Researcher: A loop tryptophan stands out at this site on a bacterial HAD family hydrolase. The starting design is a 66-residue minibinder.

Target: MSKYKCIIFDCDGVLVDSEPISIQILVDMANGYGANIDLAYGMKHFKGSFFDACKNKIAQLTNRPIPDSFQEDYRKQSFEAFKKNMQPVKGVKNVLTNLNLPFCVASSGPEDKIRLNLGLAGLLPYFENKIFSCYTINKWKPDPAVFLWAAETMGFKPNECLVIEDSLSGVRAANAGGFDVFGFTAHDYNDELKNEATKTFDSMDGLLEMIYVSSYT

Starting binder: MAFTDAELRRLDELFWRGEETGEGQDELKALFRKLRESGVELPEDPTYYERQDAVFEELDRREEER

Here is the predicted structure of the unmutated complex.
């Protein structure tokens, strides 16, 4: 029997693979100004950074001033690219299909964005009435409130729940709420999660076994 | 009172930066209320996409006026 009775998934980077799409837009825009970079460079150097830091890095890579409209253009292009190209995280649909525990999603994003992105990724049916947005309670990660609210609503105590996260702020929110948290590291190029998460994993293919195994030590 | 270019730039900045952190959400809500009161069609408690559409439409409108 699993130690856990309920699984609380983060959305972006855990369920929906949104960052490669948005970073590809940054890469394409940077290359339009004379940079010569690819998605791998963008994922390594732009993921998790403030937009201003990304803009400054692009300015360093190019021989041209970055226009004042760059941020607006990026947001417009990213929104359209999400609608066209959104994918579930590799292997996560198999996890959700074969998970024999109650589960939900808890995200920093607004509920209508969470619903849209889950729908685009083909995952929305798994989460009807199980969506917990920081916008609903006006509390954001690393505050634990969204995870505490999700656990209570699902009918479980924090120590009965497992959080699945890919961000340092989310791992910290889980820890602050008394949750175990598994850190998904497939895109953790800076090794931020391993010292704070309960466990880490880099592929969804092994997650069910980790959840159901009670103890090996 | 008119909603200034400076206020629109501040609203745009906060809308993006604060999405995952909640930083500036009280100021952001006040700026959207002022935008609505200036005559932009927007519900009293707009959803995220209603907010995004209002920002994009107003940015586009002011660009066309230049």
């Amino acid at each position: 029997m699993s130690k856990y009775k309920c699984i609380i998934f983060d959305c972006d980077g855990v369920l929906v693979d949104s960052e490669p799409i948005s970073i590809q837009i940054l890469v394409d825009m940077a290359n339009g100004y004379g940079a010569n970079i690819d998605l791998a460079y963008g994922m390594k150097h732009f993921k998790g950074s403030f937009f201003d830091a990304c803009k400054n890095k692009i300015a360093q890579l190019t021989n041209r001033p970055i226009p004042d409209s760059f941020q607006e253009d990026y947001r417009k292009q990213s929104f359209e690219a999400f609608k066209k190209n959104m994918q579930p995280v590799k292997g996560v649909k198999n996890v959700l299909t074969n998970l024999n525990l109650p589960f939900c999603v808890a995200s920093s994003g607004p509920e209508d964005k969470i619903r849209l992105n889950l729908g685009l990724a083909g995952l929305l049916p798994y989460f009807e009435n199980k969506i917990f947005s920081c916008y609903t309670i006006n509390k954001w990660k690393p505050d634990p409130a969204v995870f505490l609210w999700a656990a209570e609503t699902m009918g479980f105590k924090p120590n009965e729940c497992l959080v699945i996260e890919d961000s340092l702020s989310g791992v910290r929110a889980a820890n602050a709420g008394g949750f175990d948290v598994f850190g998904f590291t497939a895109h953790d190029y800076n090794d931020e999660l391993k010292n704070e998460a309960t466990k880490t994993f880099d592929s969804m293919d092994g997650l069910l076994e980790m959840i159901y195994v009670s103890s090996y030590t | 009172m008119a909603f200034t270019d400076a206020e629109l730039r501040r609203l745009d900045e906060l809308f993006w930066r604060g999405e995952e952190t909640g930083e500036g959400q009280d100021e952001l809500k006040a700026l959207f209320r002022k935008l609505r009161e200036s005559g932009v069609e927007l519900p009293e408690d707009p959803t995220y996409y209603e907010r995004q559409d209002a920002v994009f439409e107003e940015l586009d409108r002011r660009e066309e006026e230049r």

What surrounds that tryptophan?

Modeller: Besides W140, the target's loops present P110 and Y135. Its helices mix hydrophobic F79 and L116 with charged E72, R75, K76, D112 and K113. All structures and changes in binding discussed here are computed, not measured.

Researcher: What does T21F do in the binder's loop after helix 1?

Modeller: It is predicted to weaken binding greatly. The threonine only grazes target W140, and the mutant cannot be placed reliably on the target. A phenyl ring may be too bulky for this loop position.

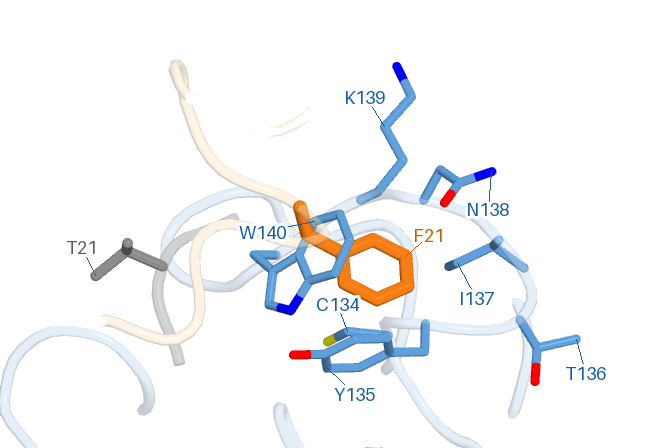
T21F laid onto the earlier pose near target Y135, N138 and W140, with the old side chain gray, the new one orange and target residues blue. The close-ups each come from a single predicted structure, whose polar contacts are dashed; the text goes by what most predictions agree on, which may be fewer bonds.

Researcher: And E19D, in helix 1?

Modeller: It underperforms in silico. E19 lies against target K113 and forms a salt bridge with it, while making backbone hydrogen bonds to Y135 and W140. The mutant's binding mode is uncertain. Aspartate keeps the charge but is one methylene shorter, so reach probably matters.

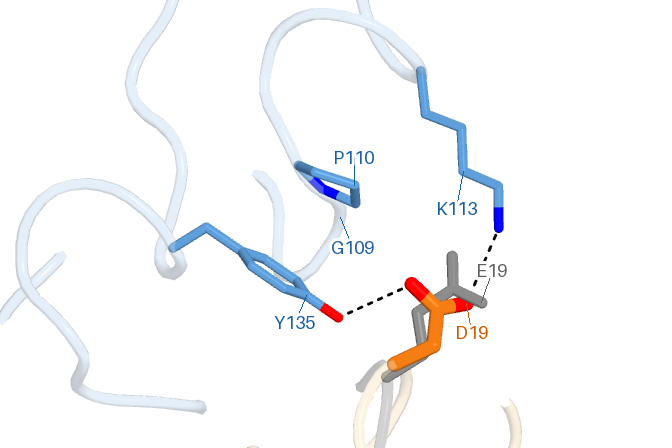
E19D beside target P110, K113 and Y135.

Researcher: What about E19K?

Modeller: This mutant is also predicted to bind worse, and has no dependable pose. Lysine offers length but would put a positive charge beside target K113. Together, the two mutants suggest that the position needs both negative charge and reach.

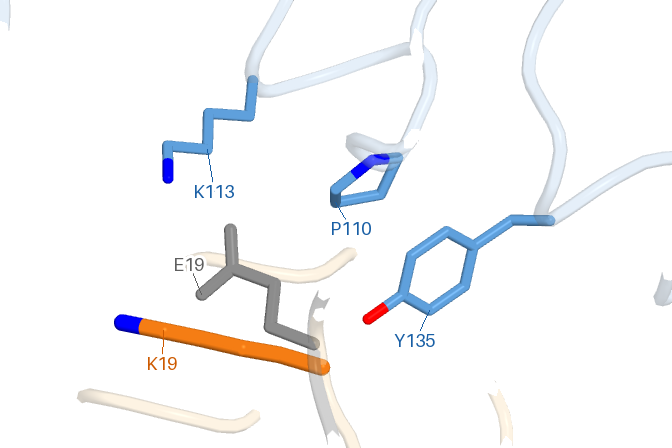
E19K with target P110, K113 and Y135.

Researcher: How does W16Q fare, on the same helix?

Modeller: It is predicted to be deleterious. The tryptophan rests against target Y74 and R75, and no trustworthy arrangement emerges with glutamine. A small polar amide presumably cannot replace the broad indole face, which suits aromatic and arginine neighbours.

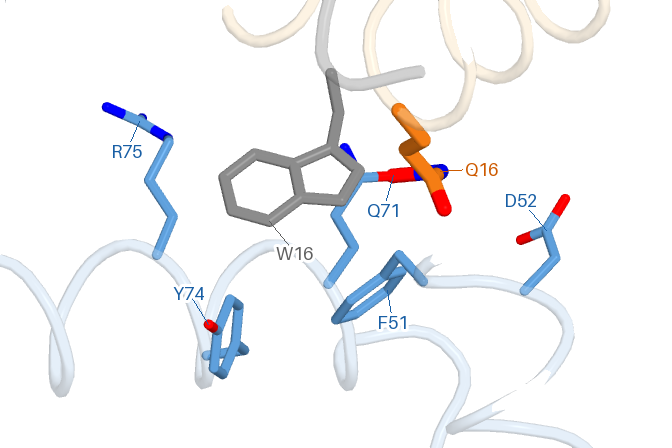
W16Q among target Q71, Y74 and R75.

Researcher: What happens with T47R, in the loop before helix 3?

Modeller: Binding is predicted to weaken. T47 hydrogen bonds to target D112. Arginine could in principle pair with that aspartate, but the mutant's placement is unresolved, so a short hydroxyl side chain may fit the spacing better. The starting design remains the running best.

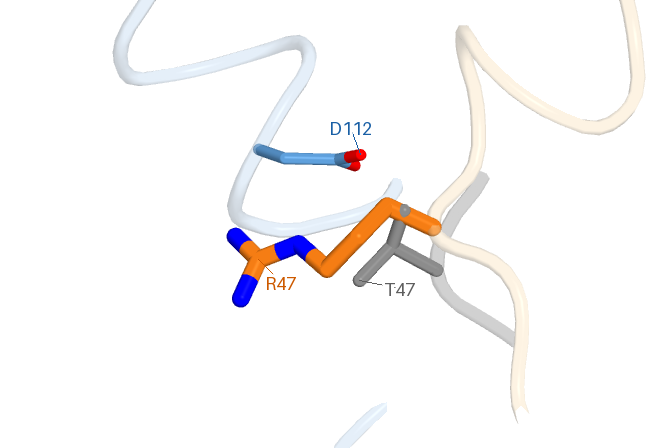
T47R next to target D112.

Researcher: And D12T, in the binder's helix 1?

Modeller: It outperforms the starting design in silico and becomes the running best. The aspartate's salt bridge to target R75 disappears, and threonine makes no lasting contact. Elsewhere, binder W16 gains packing against target Q71 and E72, and binder T21 against target F50. The benefit may therefore be indirect, with neighbours settling differently once the bridge is gone.

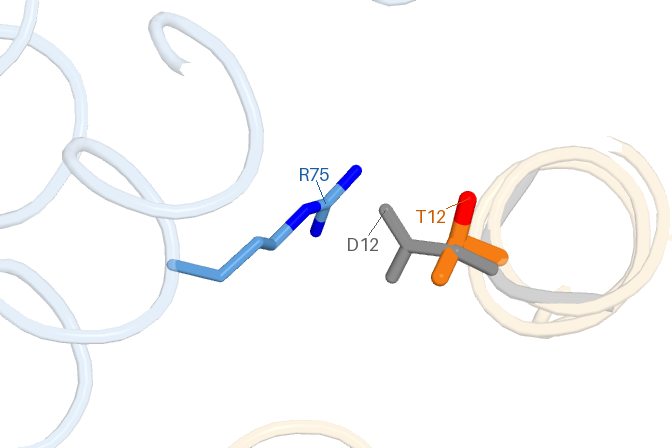
Binder mutation D12T near target R75.

Researcher: With D12T carried forward, what does Y48L do in helix 3?

Modeller: It is predicted to bind far worse. Y48 sits against target P110 and K113 and makes a backbone hydrogen bond to D112, whereas the mutant has no reliable pose. Flat rings pack well on proline and on lysine's hydrocarbon stem, a fit that branched leucine probably cannot reproduce.

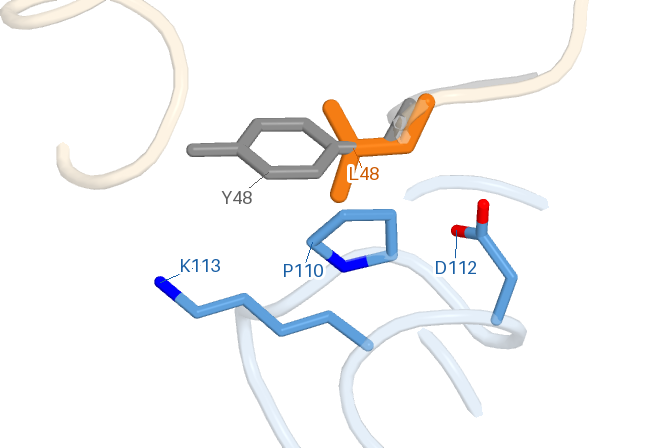
Y48L laid onto the earlier pose beside target P110, D112 and K113.

Researcher: What about G22Y, in the loop after helix 1?

Modeller: The mutation is predicted to be strongly deleterious. G22 just brushes target W140, and with tyrosine the complex is poorly defined. The ring could crowd the interface, or the loop could need glycine's backbone freedom.

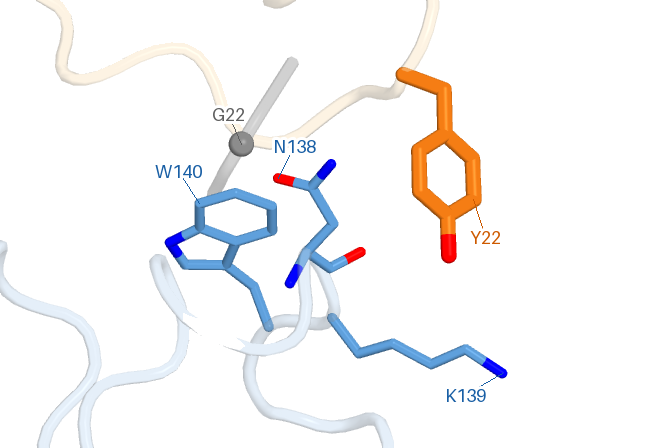
G22Y overlaid on the earlier pose near target N138, K139 and W140.

Researcher: And T21M, next door?

Modeller: It underperforms the running best by a wide margin in silico. T21 now lies against target F50, while methionine's contacts cannot be assigned with confidence. Both a rigid ring and a flexible chain fare poorly here, which points to a limit on size.

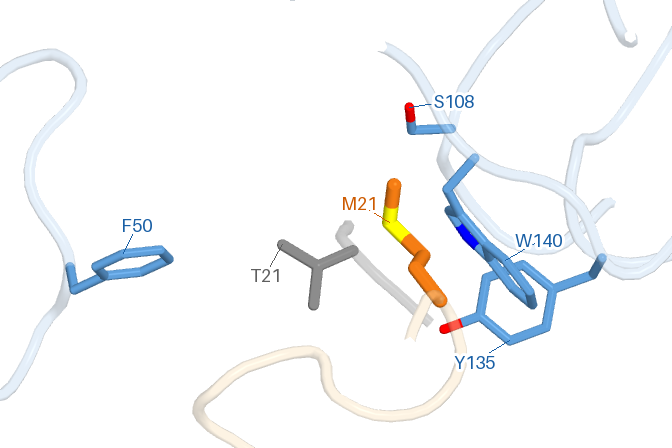
T21M on the earlier pose, with target F50, S108, Y135 and W140.

Researcher: How does Y48R compare?

Modeller: It is predicted to weaken binding severely, leaving no clear pose. The ring that covers target P110 and K113 gives way to a flexible cation. Although target D112 is nearby, lost ring packing and repulsion from K113 may outweigh any attraction.

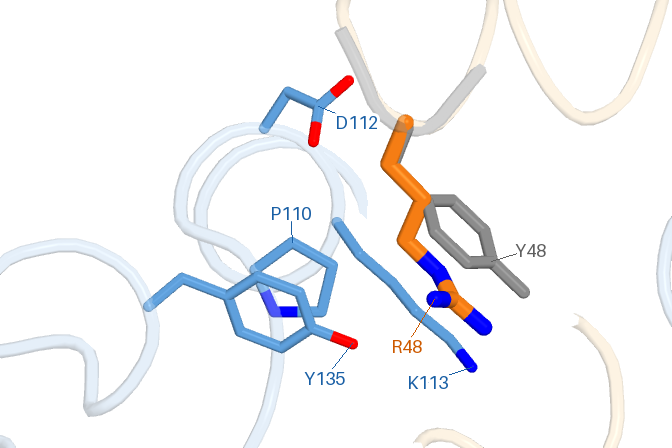
Y48R on the earlier pose, with target P110, D112, K113 and Y135.

Researcher: What does Y49L do, one residue along helix 3?

Modeller: It is predicted to be beneficial, making D12T+Y49L the running best. Leucine keeps tyrosine's packing against target F79, D112 and L116 and the backbone hydrogen bond to D112, but lets go of K113. Binder E20 gains contact with target S108, while binder T21 leaves target F50. A compact aliphatic group plausibly fits the hydrophobic F79 and L116 patch better than a phenol does.

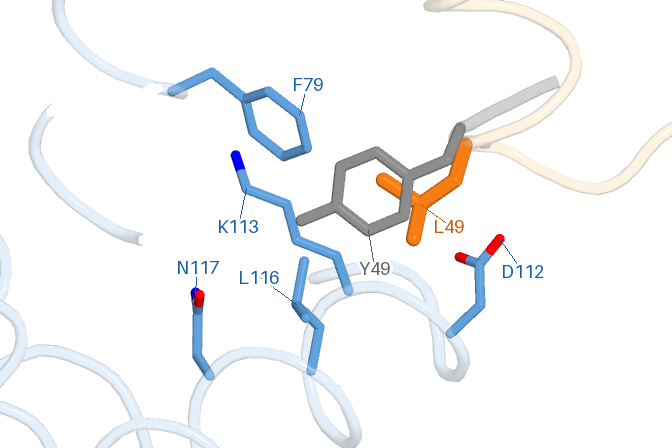
Y49L among target F79, D112, K113 and L116.

Researcher: And its neighbour, with E50A?

Modeller: That mutant is predicted to bind much worse. E50 has no persistent target contact, and alanine only skims target D112. Binder W16 trades target E72 for F51 and Y74, and binder E19 gains target P110. Meanwhile, binder E20 and Y48 lose their packing against target S108 and K113, respectively. The interface seems to shift, but these contacts do not explain so large a loss.

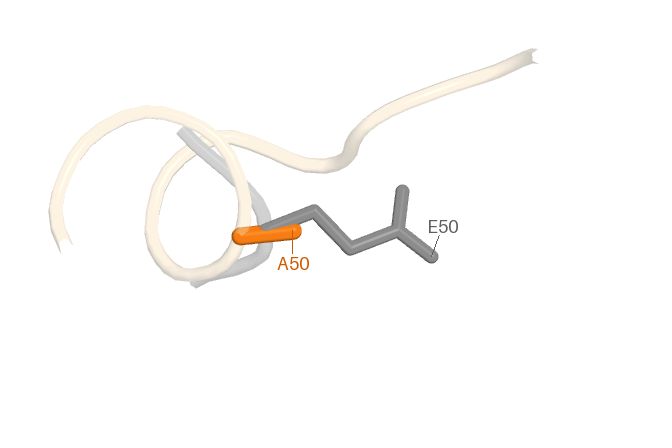
E50A, with no target residue close enough to be drawn.

Researcher: What about Y48F, which removes the hydroxyl?

Modeller: It is predicted to be neutral, so the running best keeps tyrosine. Phenylalanine preserves the packing against target P110 and K113 and the backbone hydrogen bond to D112, and also reaches Y135. The ring appears to matter more than its hydroxyl.

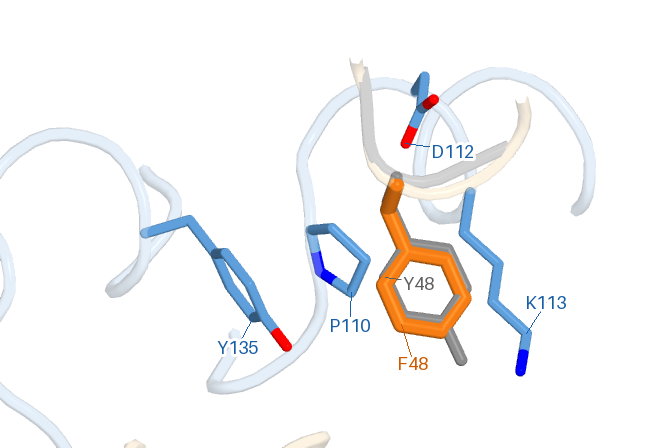
Y48F beside target P110, D112, K113 and Y135.

Researcher: How does G22Y behave on the D12T+Y49L background?

Modeller: It underperforms in silico. This time there is a defined pose, in which tyrosine leans on target N138 and W140, where glycine hardly meets W140. Binder T12 gains a hydrogen bond to target E72, and binder F56 reaches target F79. However, binder E19 loses its backbone hydrogen bond to target Y135, and binder E20 parts from target S108 and from the like-charged target D12. Accommodating the ring may displace this stretch of the binder at a net cost.

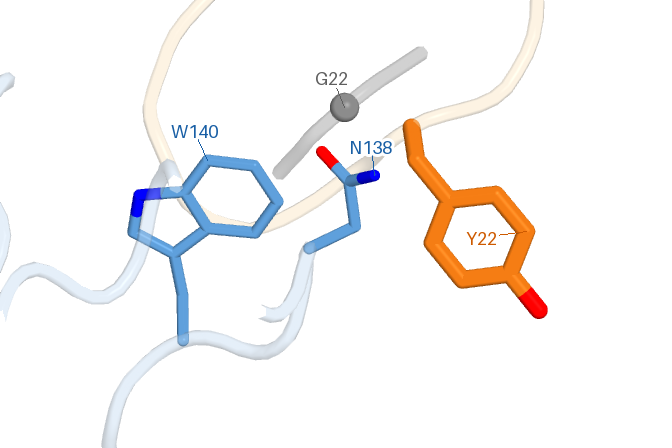
G22Y near target N138 and W140, with the old binder laid onto the new pose.

Researcher: And Y48W?

Modeller: It is predicted to strengthen binding, and D12T+Y48W+Y49L becomes the running best. Tryptophan retains the contacts with target P110, K113 and D112 and adds packing against Y135. Binder L49 gains target K113, and binder D60 no longer sits near the like charge of target E72. Since phenylalanine also reaches Y135 without benefit, the gain may come from the broader indole surface or from those accompanying adjustments.

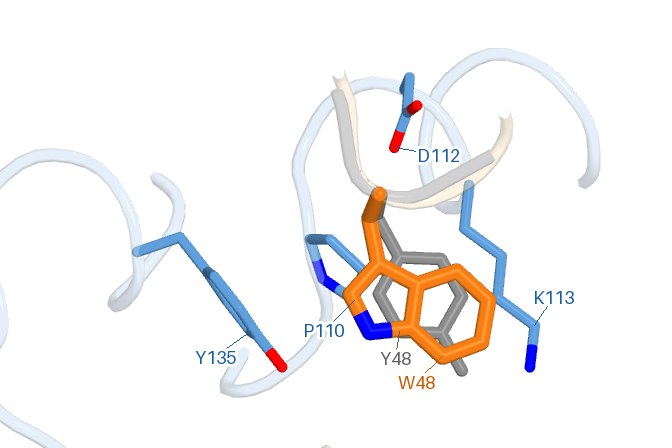
Y48W with target P110, D112, K113 and Y135.

Researcher: What does L49F do alongside that tryptophan?

Modeller: It is predicted to be deleterious, so leucine stays. Phenylalanine meets the same target residues, F79, D112, K113 and L116, and keeps the backbone hydrogen bond, but binder T47 loses its hydrogen bond to target D112. As with tyrosine, a ring here may be bulkier than the patch comfortably accepts.

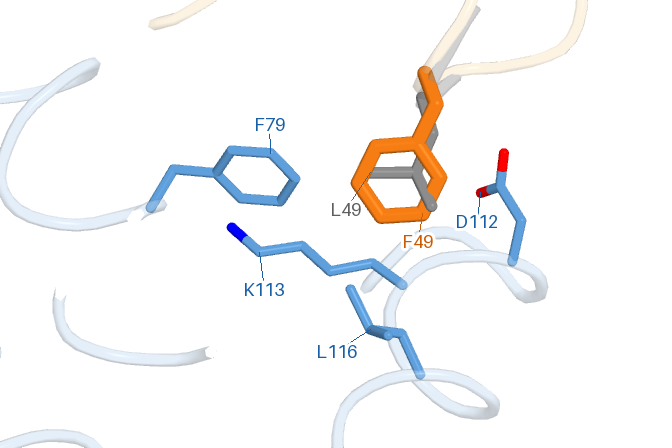
L49F among target F79, D112, K113 and L116.

Researcher: Which design comes out best overall?

Modeller: D12T+Y48W+Y49L is predicted to bind far better than the starting design, and its interface is modelled with confidence.

Its sequence is: MAFTDAELRRLTELFWRGEETGEGQDELKALFRKLRESGVELPEDPTWLERQDAVFEELDRREEER

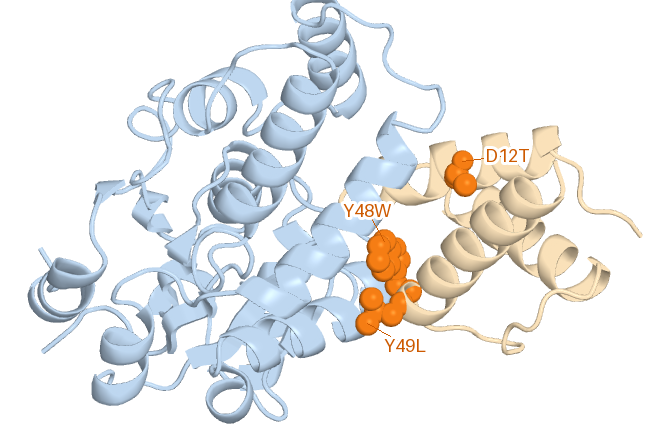
The whole final complex, with the target pale blue, the binder pale orange and the side chains changed by D12T+Y48W+Y49L as orange spheres.

Researcher: So what does this target want from a binder?

Modeller: The predictions favor an aromatic at binder position 48, preferably tryptophan, against target P110, K113 and Y135. Beside it they favor leucine at 49, against target F79 and L116, and threonine at 47, hydrogen bonded to target D112. On helix 1, they favor tryptophan at 16 over target Q71, E72 and R75, glutamate at 19 to reach target K113, and threonine over aspartate at 12.

The modelled interface also has binder Q25 on target W140, F56 on target R75 and K76, L59 on target E72, and D60 paired with target K76, though no mutant tests these.

The predictions argue against bulk at binder positions 21 and 22, a shortened or reversed charge at 19, arginine at 47, leucine or arginine at 48, and rings at 49. They also favor keeping binder E50, even though it has no steady contact with the target.